# Designing a minibinder for the copper chaperone PCu(A)C

The target is PCu(A)C, a copper chaperone from Pseudomonadota. Its site is a surface of strands and loops that mixes nonpolar, polar and charged side chains, and the binder is a helical protein of 84 residues.

Target sequence: MNLPLIISTIITLNFPFVTANDATEKLIDVSDGYTNVIRPGQRTIAVYLDTIKNSSNNDVDLIAVTSPLVKNIEIHSMHIVDNVMKMKKEQKITIPAQSKVSLGKKNPNGYHLMVFNVPPQIAEKNMFKINLSFSNGENLLTDITVKTHRENQHNHH

Starting binder: MSEEDKAAKEIYLEILEEIKEGKHPELKVDLDILDMVIELVKKANSIEEAFEEVDKLAEDMDDEDAKYMIQAIIVYALDLALDN

This is the structural model for those sequences.
């Protein structure tokens, strides 16, 4: 009478393939952005981003925005005070731990980027890059799409 | 190209006048500052000159609220009107 030998092999071979040396985890994620059509001679524009996401366990601040193409980028907020728009230059935007902040058009805090001294050739480029610097030491490049005249050139009122 | 520049300035001026007339009520601008901007755009010989003069007006403001209102008029008023 042969007894069946049951060999129970419980060894799960699912070793996590975490290679700490090769996987640099970016904890801040930034969407691509846009600016509206740039008119001839226009040198001041607003730039919008959908989101800045912080996947870390610490609050992280956006502290600076730069570009090789433009001299001055400022972080601003906008609010209605006494039925008038009031803009304010911000020193930083705090993105809370495990959270996100919008810099989209009509976001709750009115956050947006103001870009000054825009060189004339940017309107011809369809896009340009900005660098966002964060308090945790991350620097992120993102693309800014420049909308074209064709999208807005239809009617006289 | 010169005719396109003239048309662009006149379109921008028309949008500013519409804001003054209350035709864009979502855009909450200071009317005294809007009048200053309208005057500069009227005097300008081109859209490029108009933007240069309005940028200079903003730079010369001591009052930061006035400066930022001028900048908002340049950016948001034009964008809002042209998006519609």
């Amino acid at each position: 009478m042969n007894l069946p030998l049951i060999i129970s092999t419980i060894i799960t071979l699912n070793f996590p393939f975490v290679t700490a040396n090769d996987a640099t985890e970016k904890l801040i994620d930034v969407s691509d952005g846009y600016t509206n059509v740039i008119r001839p001679g226009q040198r001041t524009i607003a730039v919008y981003l959908d989101t800045i996401k912080n996947s870390s366990n610490n609050d992280v601040d956006l502290i600076a925005v730069t570009s090789p193409l433009v001299k001055n980028i400022e972080i601003h907020s906008m609010h209605i005070v006494d039925n008038v728009m009031k803009m304010k230059k911000e020193q930083k935007i705090t993105i809370p731990a495990q959270s996100k902040v919008s810099l989209g058009k009509k976001n709750p805090n009115g956050y947006h980027l103001m870009v000054f001294n825009v060189p004339p050739q940017i309107a011809e480029k369809n896009m340009f890059k900005i660098n966002l610097s964060f308090s945790n030491g991350e620097n992120l490049l993102t693309d800014i799409t420049v909308k074209t005249h064709r999208e807005n050139q239809h009617n006289h009122h | 190209m010169s005719e396109e520049d003239k048309a662009a300035k006149e379109i921008y001026l028309e949008i500013l006048e519409e804001i003054k007339e209350g035709k864009h009520p979502e855009l909450k601008v200071d009317l005294d500052i809007l009048d200053m901007v309208i005057e500069l755009v009227k005097k300008a010989n081109s859209i490029e000159e108009a933007f240069e003069e309005v940028d200079k007006l903003a730079e010369d403001m001591d009052d930061e609220d006035a400066k930022y209102m001028i900048q908002a008029i340049i950016v948001y008023a034009l964008d809002l009107a042209l998006d519609n």

All structures and outcomes here come from computational predictions of the interface, and none is measured. Substitutions are always in the binder, and each variant is compared with the template, the best design so far.

## The edges of the interface

Binder E48, in helix 3, rests against target G41, while A81, in helix 4, has no steady partner. Does E48K/A81E help or harm binding? It helps, by prediction, and becomes the template. K48 lies against target P40, and E81 forms a salt bridge with target R39. That new charge pair is a plausible cause, though neither substitution is tested alone.

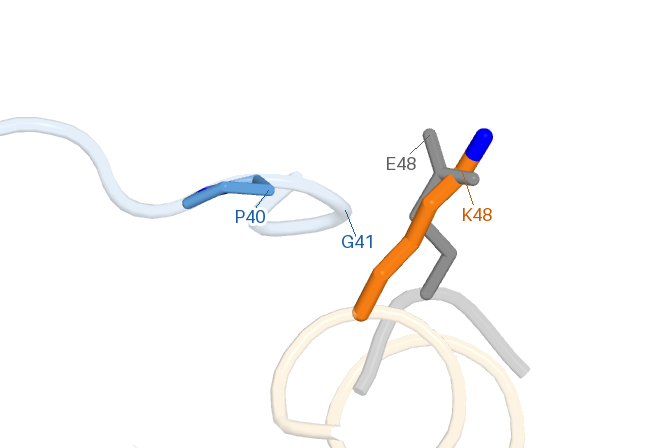
E48K beside target P40 and G41, with the old side chain gray, the new one orange and target residues blue. Each close-up shows one of several predicted models, with close polar atoms joined by dashes; a bond that most other predictions lack is treated as absent in the text.

Loop residue K28 touches target I80, N83 and V84 and hydrogen-bonds to M85 backbone to backbone; D83, in helix 4, pairs with target K105. Would you regret ordering K28P/D83P? Not really: predicted binding is about unchanged, so the template stays. P28 keeps those contacts, suggesting that lysine's charge is dispensable, and P83 trades its salt bridge for contact with target N152.

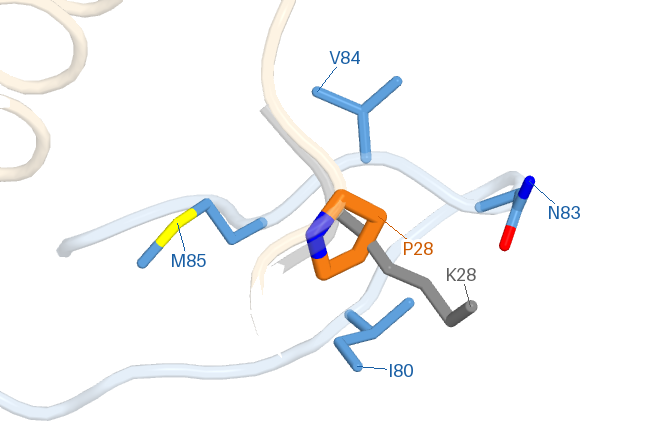
K28P with target I80, N83, V84 and M85.

## Helix 4 and its neighbors

In helix 4, V75 sits against target T44, I45 and M114, and L82 against target N36 and V37. Is V75L/L82S harmful or helpful? Harmful, the prediction says. L75 meets target A46 in place of T44, S82 only grazes the target, and binder M69 loses target M85. Leucine's different shape may shift how the helix sits, though serine could share the blame.

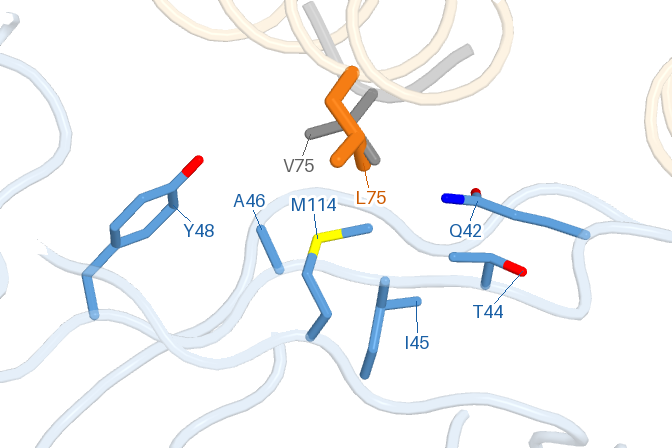
V75L among target T44, I45, A46 and M114.

Loop residue D30 brushes target V84, and D55, in helix 3, brushes target G41, R43 and T44. How does D30E/D55N affect recognition? It looks essentially the same in the model. E30 gains a salt bridge with target K86, and N55 leans on target R43. Exposed contacts like these may gain little over contact with water.

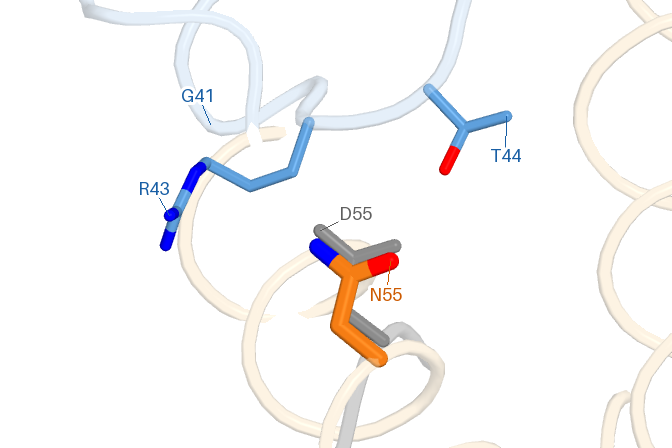
D55N near target G41, R43 and T44.

Y68, in helix 4, lies against target H76 and M87, and D83 still pairs with target K105. Does Y68E/D83E help or harm? It harms predicted binding. E68 keeps only M87, and E83 loses the salt bridge. One possible reason is that glutamate brings a negative charge near target E74.

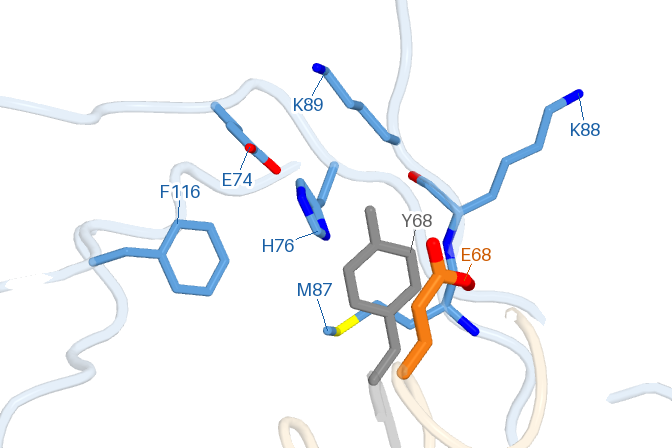
Y68E with target E74, H76, M87 and K89.

Q71, in helix 4, touches target F116, and L82 touches target N36 and V37. Is Q71Y/L82A an order you would regret? No, it improves predicted binding and becomes the template. Y71 spans target T44 and F116, A82 keeps N36, and binder Y76 gains target M78. The broad ring may cover this patch better than glutamine, but the smaller residue at 82 could also contribute.

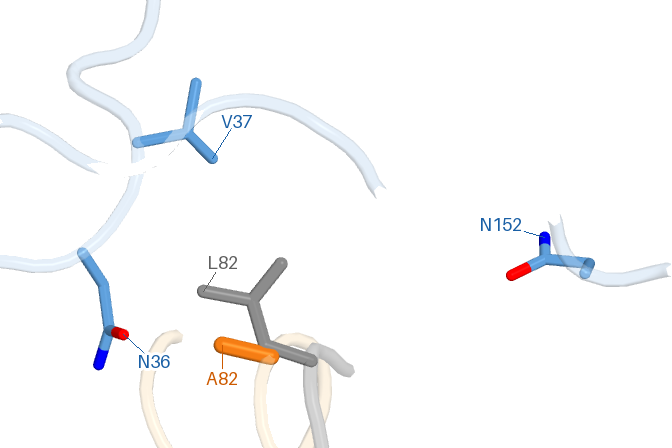
L82A near target N36, V37 and N152.

V75 now contacts target I45, A46 and M114, while D79, one helical turn along, hydrogen-bonds to target N36 and Y48. Is V75R/D79Y harmful or helpful? Very harmful, according to the prediction. R75 leaves I45 and M114 for target H112 and Y48, and Y79 gives up its hydrogen bonds for one to the backbone of target K106. A long, charged residue probably suits this nonpolar patch poorly, and the lost aspartate bonds may add to the cost.

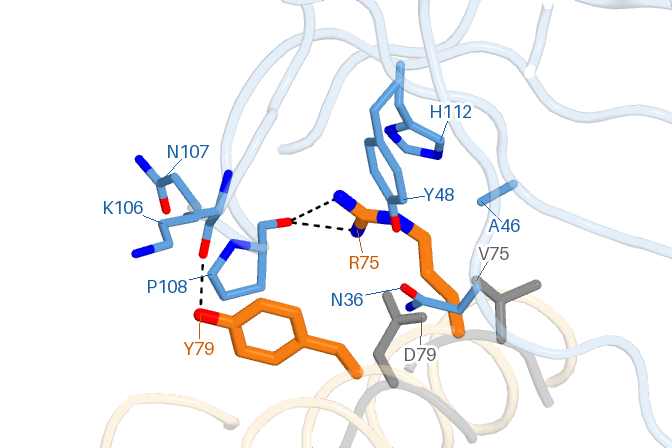
V75R/D79Y with target N36, A46, Y48, K106 and H112.

D65, in helix 4, pairs with target K86; Y68 hydrogen-bonds to target E74 and touches H76, M87 and K89. What does D65N/Y68R do to recognition? Predicted recognition hardly changes. N65 loses the salt bridge and R68 keeps only M87, so the ring appears replaceable. Arginine may be tolerated better than glutamate because target E74 is nearby.

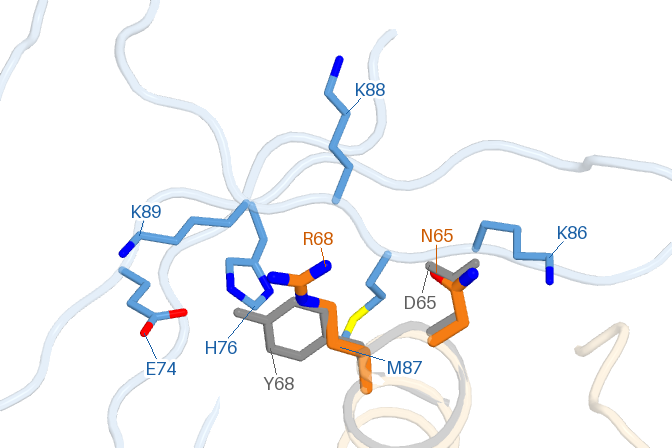
Y68R and D65N with target E74, H76, K86 and M87.

## The loop and the flanking charges

K28 still lies along target I80, N83, V84 and M85, and D83 pairs with target K105. Does K28M/D83W help or harm? The model says it harms. M28 keeps N83 and the backbone bond but loses I80 and V84, W83 only skims K105, and binder A82 loses target N36. Such losses are tolerated in other variants, so the contacts leave this drop unexplained.

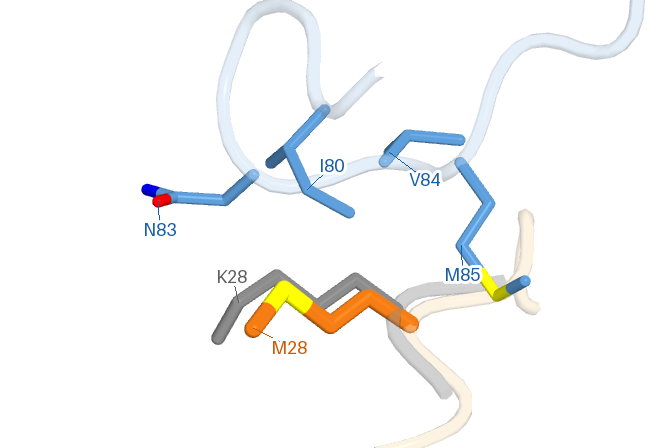
K28M with target I80, N83, V84 and M85.

V75 rests on target I45, A46 and M114, and E81 pairs with target R39. Would ordering V75I/E81M be a mistake? Not really; computed binding stays about level. I75 touches target A46, H112 and M114, and M81 lies against R39 without a charge pair. Isoleucine branches close to the backbone as valine does, which may preserve the fit.

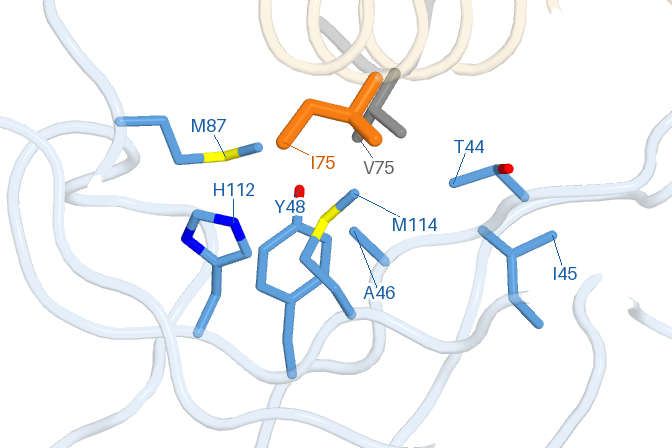
V75I among target I45, A46, H112 and M114.

Consider again K28, along target I80, N83, V84 and M85, and D65, paired with target K86. Is K28R/D65E harmful or helpful? Neither, by prediction. R28 keeps N83 and the backbone bond, and E65 keeps the salt bridge. Both substitutions preserve charge and probably do much the same job.

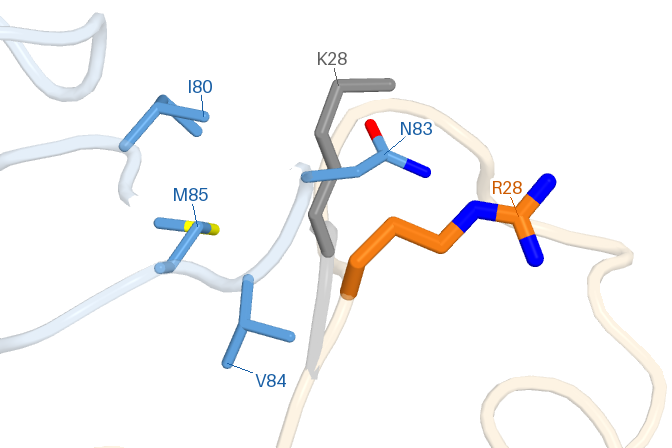
K28R with target I80, N83, V84 and M85.

Loop residue E26 has no steady partner, whereas D79 hydrogen-bonds to target N36 and Y48. How does E26D/D79E affect recognition? The computed result is essentially the same. D26 remains unengaged, and E79 keeps Y48 while exchanging N36 for a salt bridge with target K105. Either acid seems to suit this polar spot.

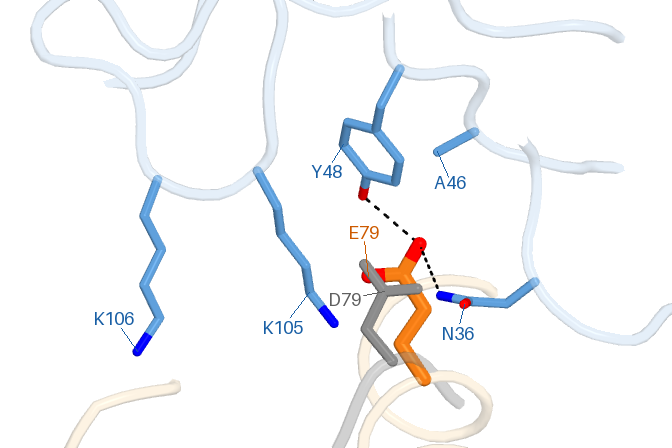
D79E with target N36, Y48 and K105.

## The aromatic face and its surroundings

Y71 covers target T44 and F116, and E81 pairs with target R39. Does Y71I/E81M help or harm? It harms, in the prediction. I71 keeps F116 but swaps T44 for target M87, M81 lies against R39, and binder Y68 loses its bond to target E74. Since E81M was tolerated earlier, isoleucine is the likelier cause, perhaps because its branched shape fits poorly here.

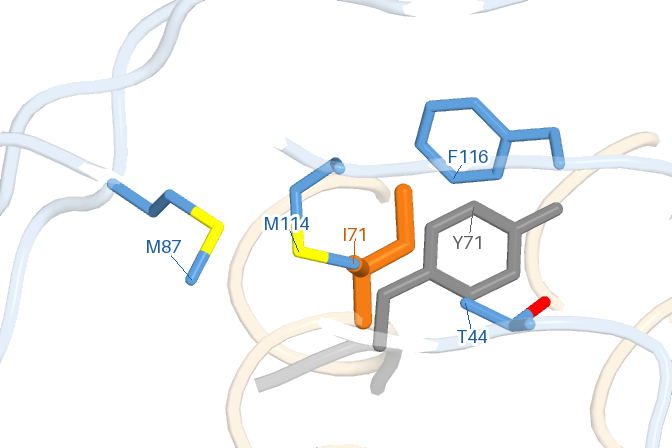
Y71I with target T44, M87 and F116.

I47, in helix 3, touches target R39 and P40, and V75 touches target I45, A46 and M114. Would you regret I47Q/V75L? Probably; predicted binding gets worse. Q47 loses P40, L75 loses A46, and binder M69 again leaves target M85. Both variants carrying V75L fare worse, which suggests a poor fit for leucine without isolating it.

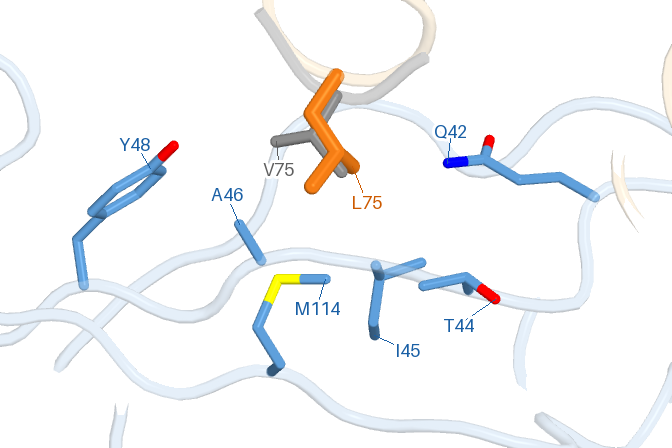
V75L near target I45, A46, Y48 and M114.

Loop residue V29 grazes target V84 and M85, and Y71 covers target T44 and F116. Is V29I/Y71K harmful or helpful? Neither, as modelled. I29 stays peripheral, K71 keeps F116, and binder Y68 now reaches F116 too. Lysine's flexible hydrocarbon stem may partly stand in for the ring in a way that isoleucine cannot.

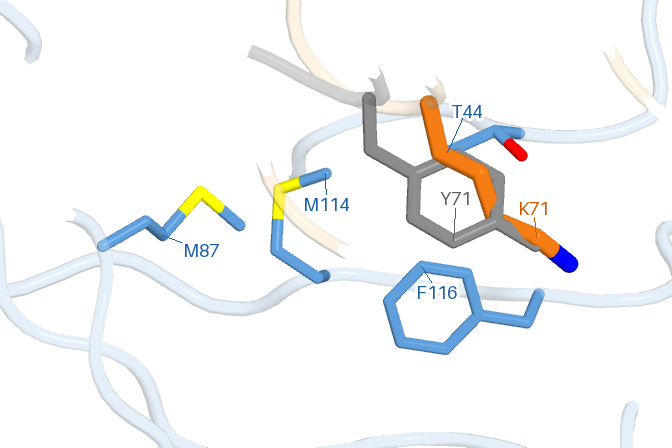
Y71K with target T44, M114 and F116.

D30 brushes target V84, and E59, in helix 3, brushes target R43 and N117. What does D30K/E59A do to recognition? Very little, the prediction suggests. K30 still only skims V84 and A59 has no steady partner, so both positions probably lie too far out for charge to matter much.

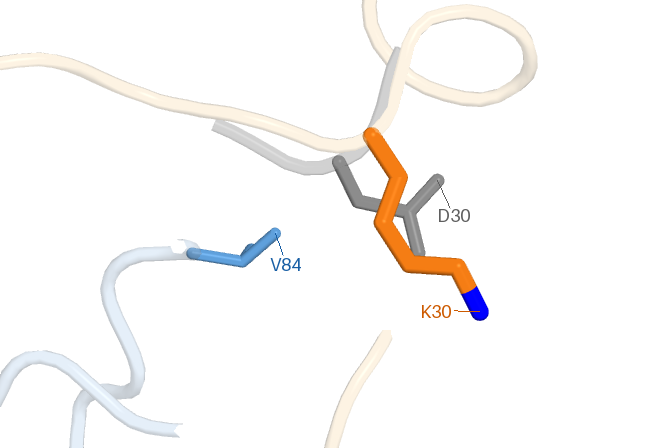
D30K beside target V84.

Y76, in helix 4, touches target M78, M85 and K106 and hydrogen-bonds to H112; E81 pairs with target R39. Does Y76L/E81L help or harm? Neither, really, in the model. L76 keeps only M85, and L81 rests against R39. The contacts do not explain why so much can be lost at so little cost.

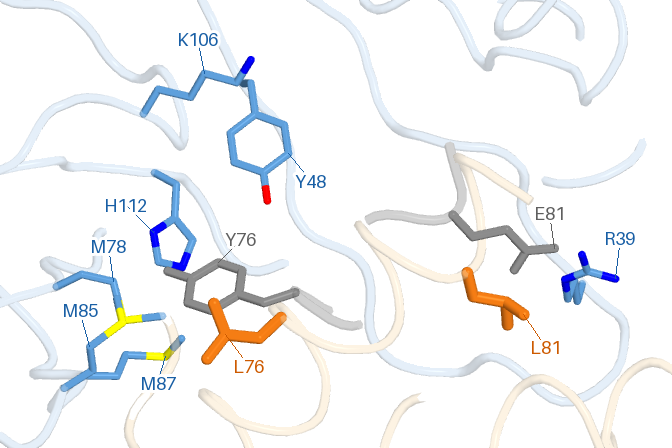
Y76L/E81L with target R39, M78, M85 and H112.

With Y76 against target M78, M85, K106 and H112, and D83 paired with target K105, is Y76R/D83Y an order to regret? Not really; predicted binding is about unchanged. R76 touches M78 and hydrogen-bonds to target Y48, while Y83 has no steady partner. Neither the ring at 76 nor the charge at 83 seems essential.

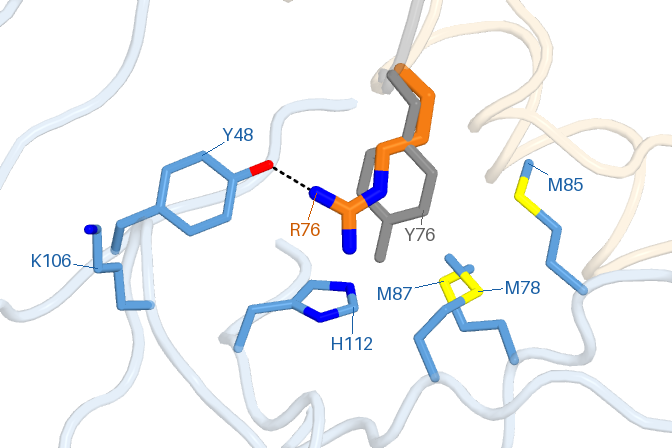
Y76R with target Y48, M78, M85 and H112.

## The whole interface

The best design carries E48K/A81E/Q71Y/L82A. It is predicted to bind better than the starting binder, with a confidently modelled interface.

Final binder: MSEEDKAAKEIYLEILEEIKEGKHPELKVDLDILDMVIELVKKANSIKEAFEEVDKLAEDMDDEDAKYMIYAIIVYALDLEADN

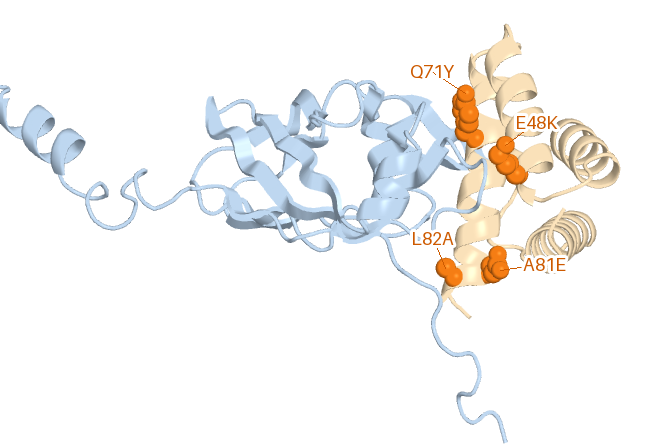
The final complex, with the target pale blue, the binder pale orange and side chains that differ from the start as orange spheres.

The predictions favor an interface carried by helix 4. They prefer valine or isoleucine at binder position 75, against target A46 and M114, and an acid at 79, hydrogen-bonded to target Y48. Tyrosine or lysine suits 71, beside target F116, and tyrosine or arginine suits 68, over target M87. Alanine at 82 and lysine at 48 belong to improved pairs, as does glutamate at 81, although methionine or leucine can also lie against target R39. The loop's backbone bond from 28 to target M85 survives every side chain tried there.

The predictions most strongly disfavor V75R/D79Y. They also argue against leucine at 75, isoleucine at 71, glutamate at 68 and the pair K28M/D83W, though each single substitution was judged alongside another. Overall, they favor a well-fitting shape at the center of helix 4 and allow considerable freedom at 76 and among the outer charges.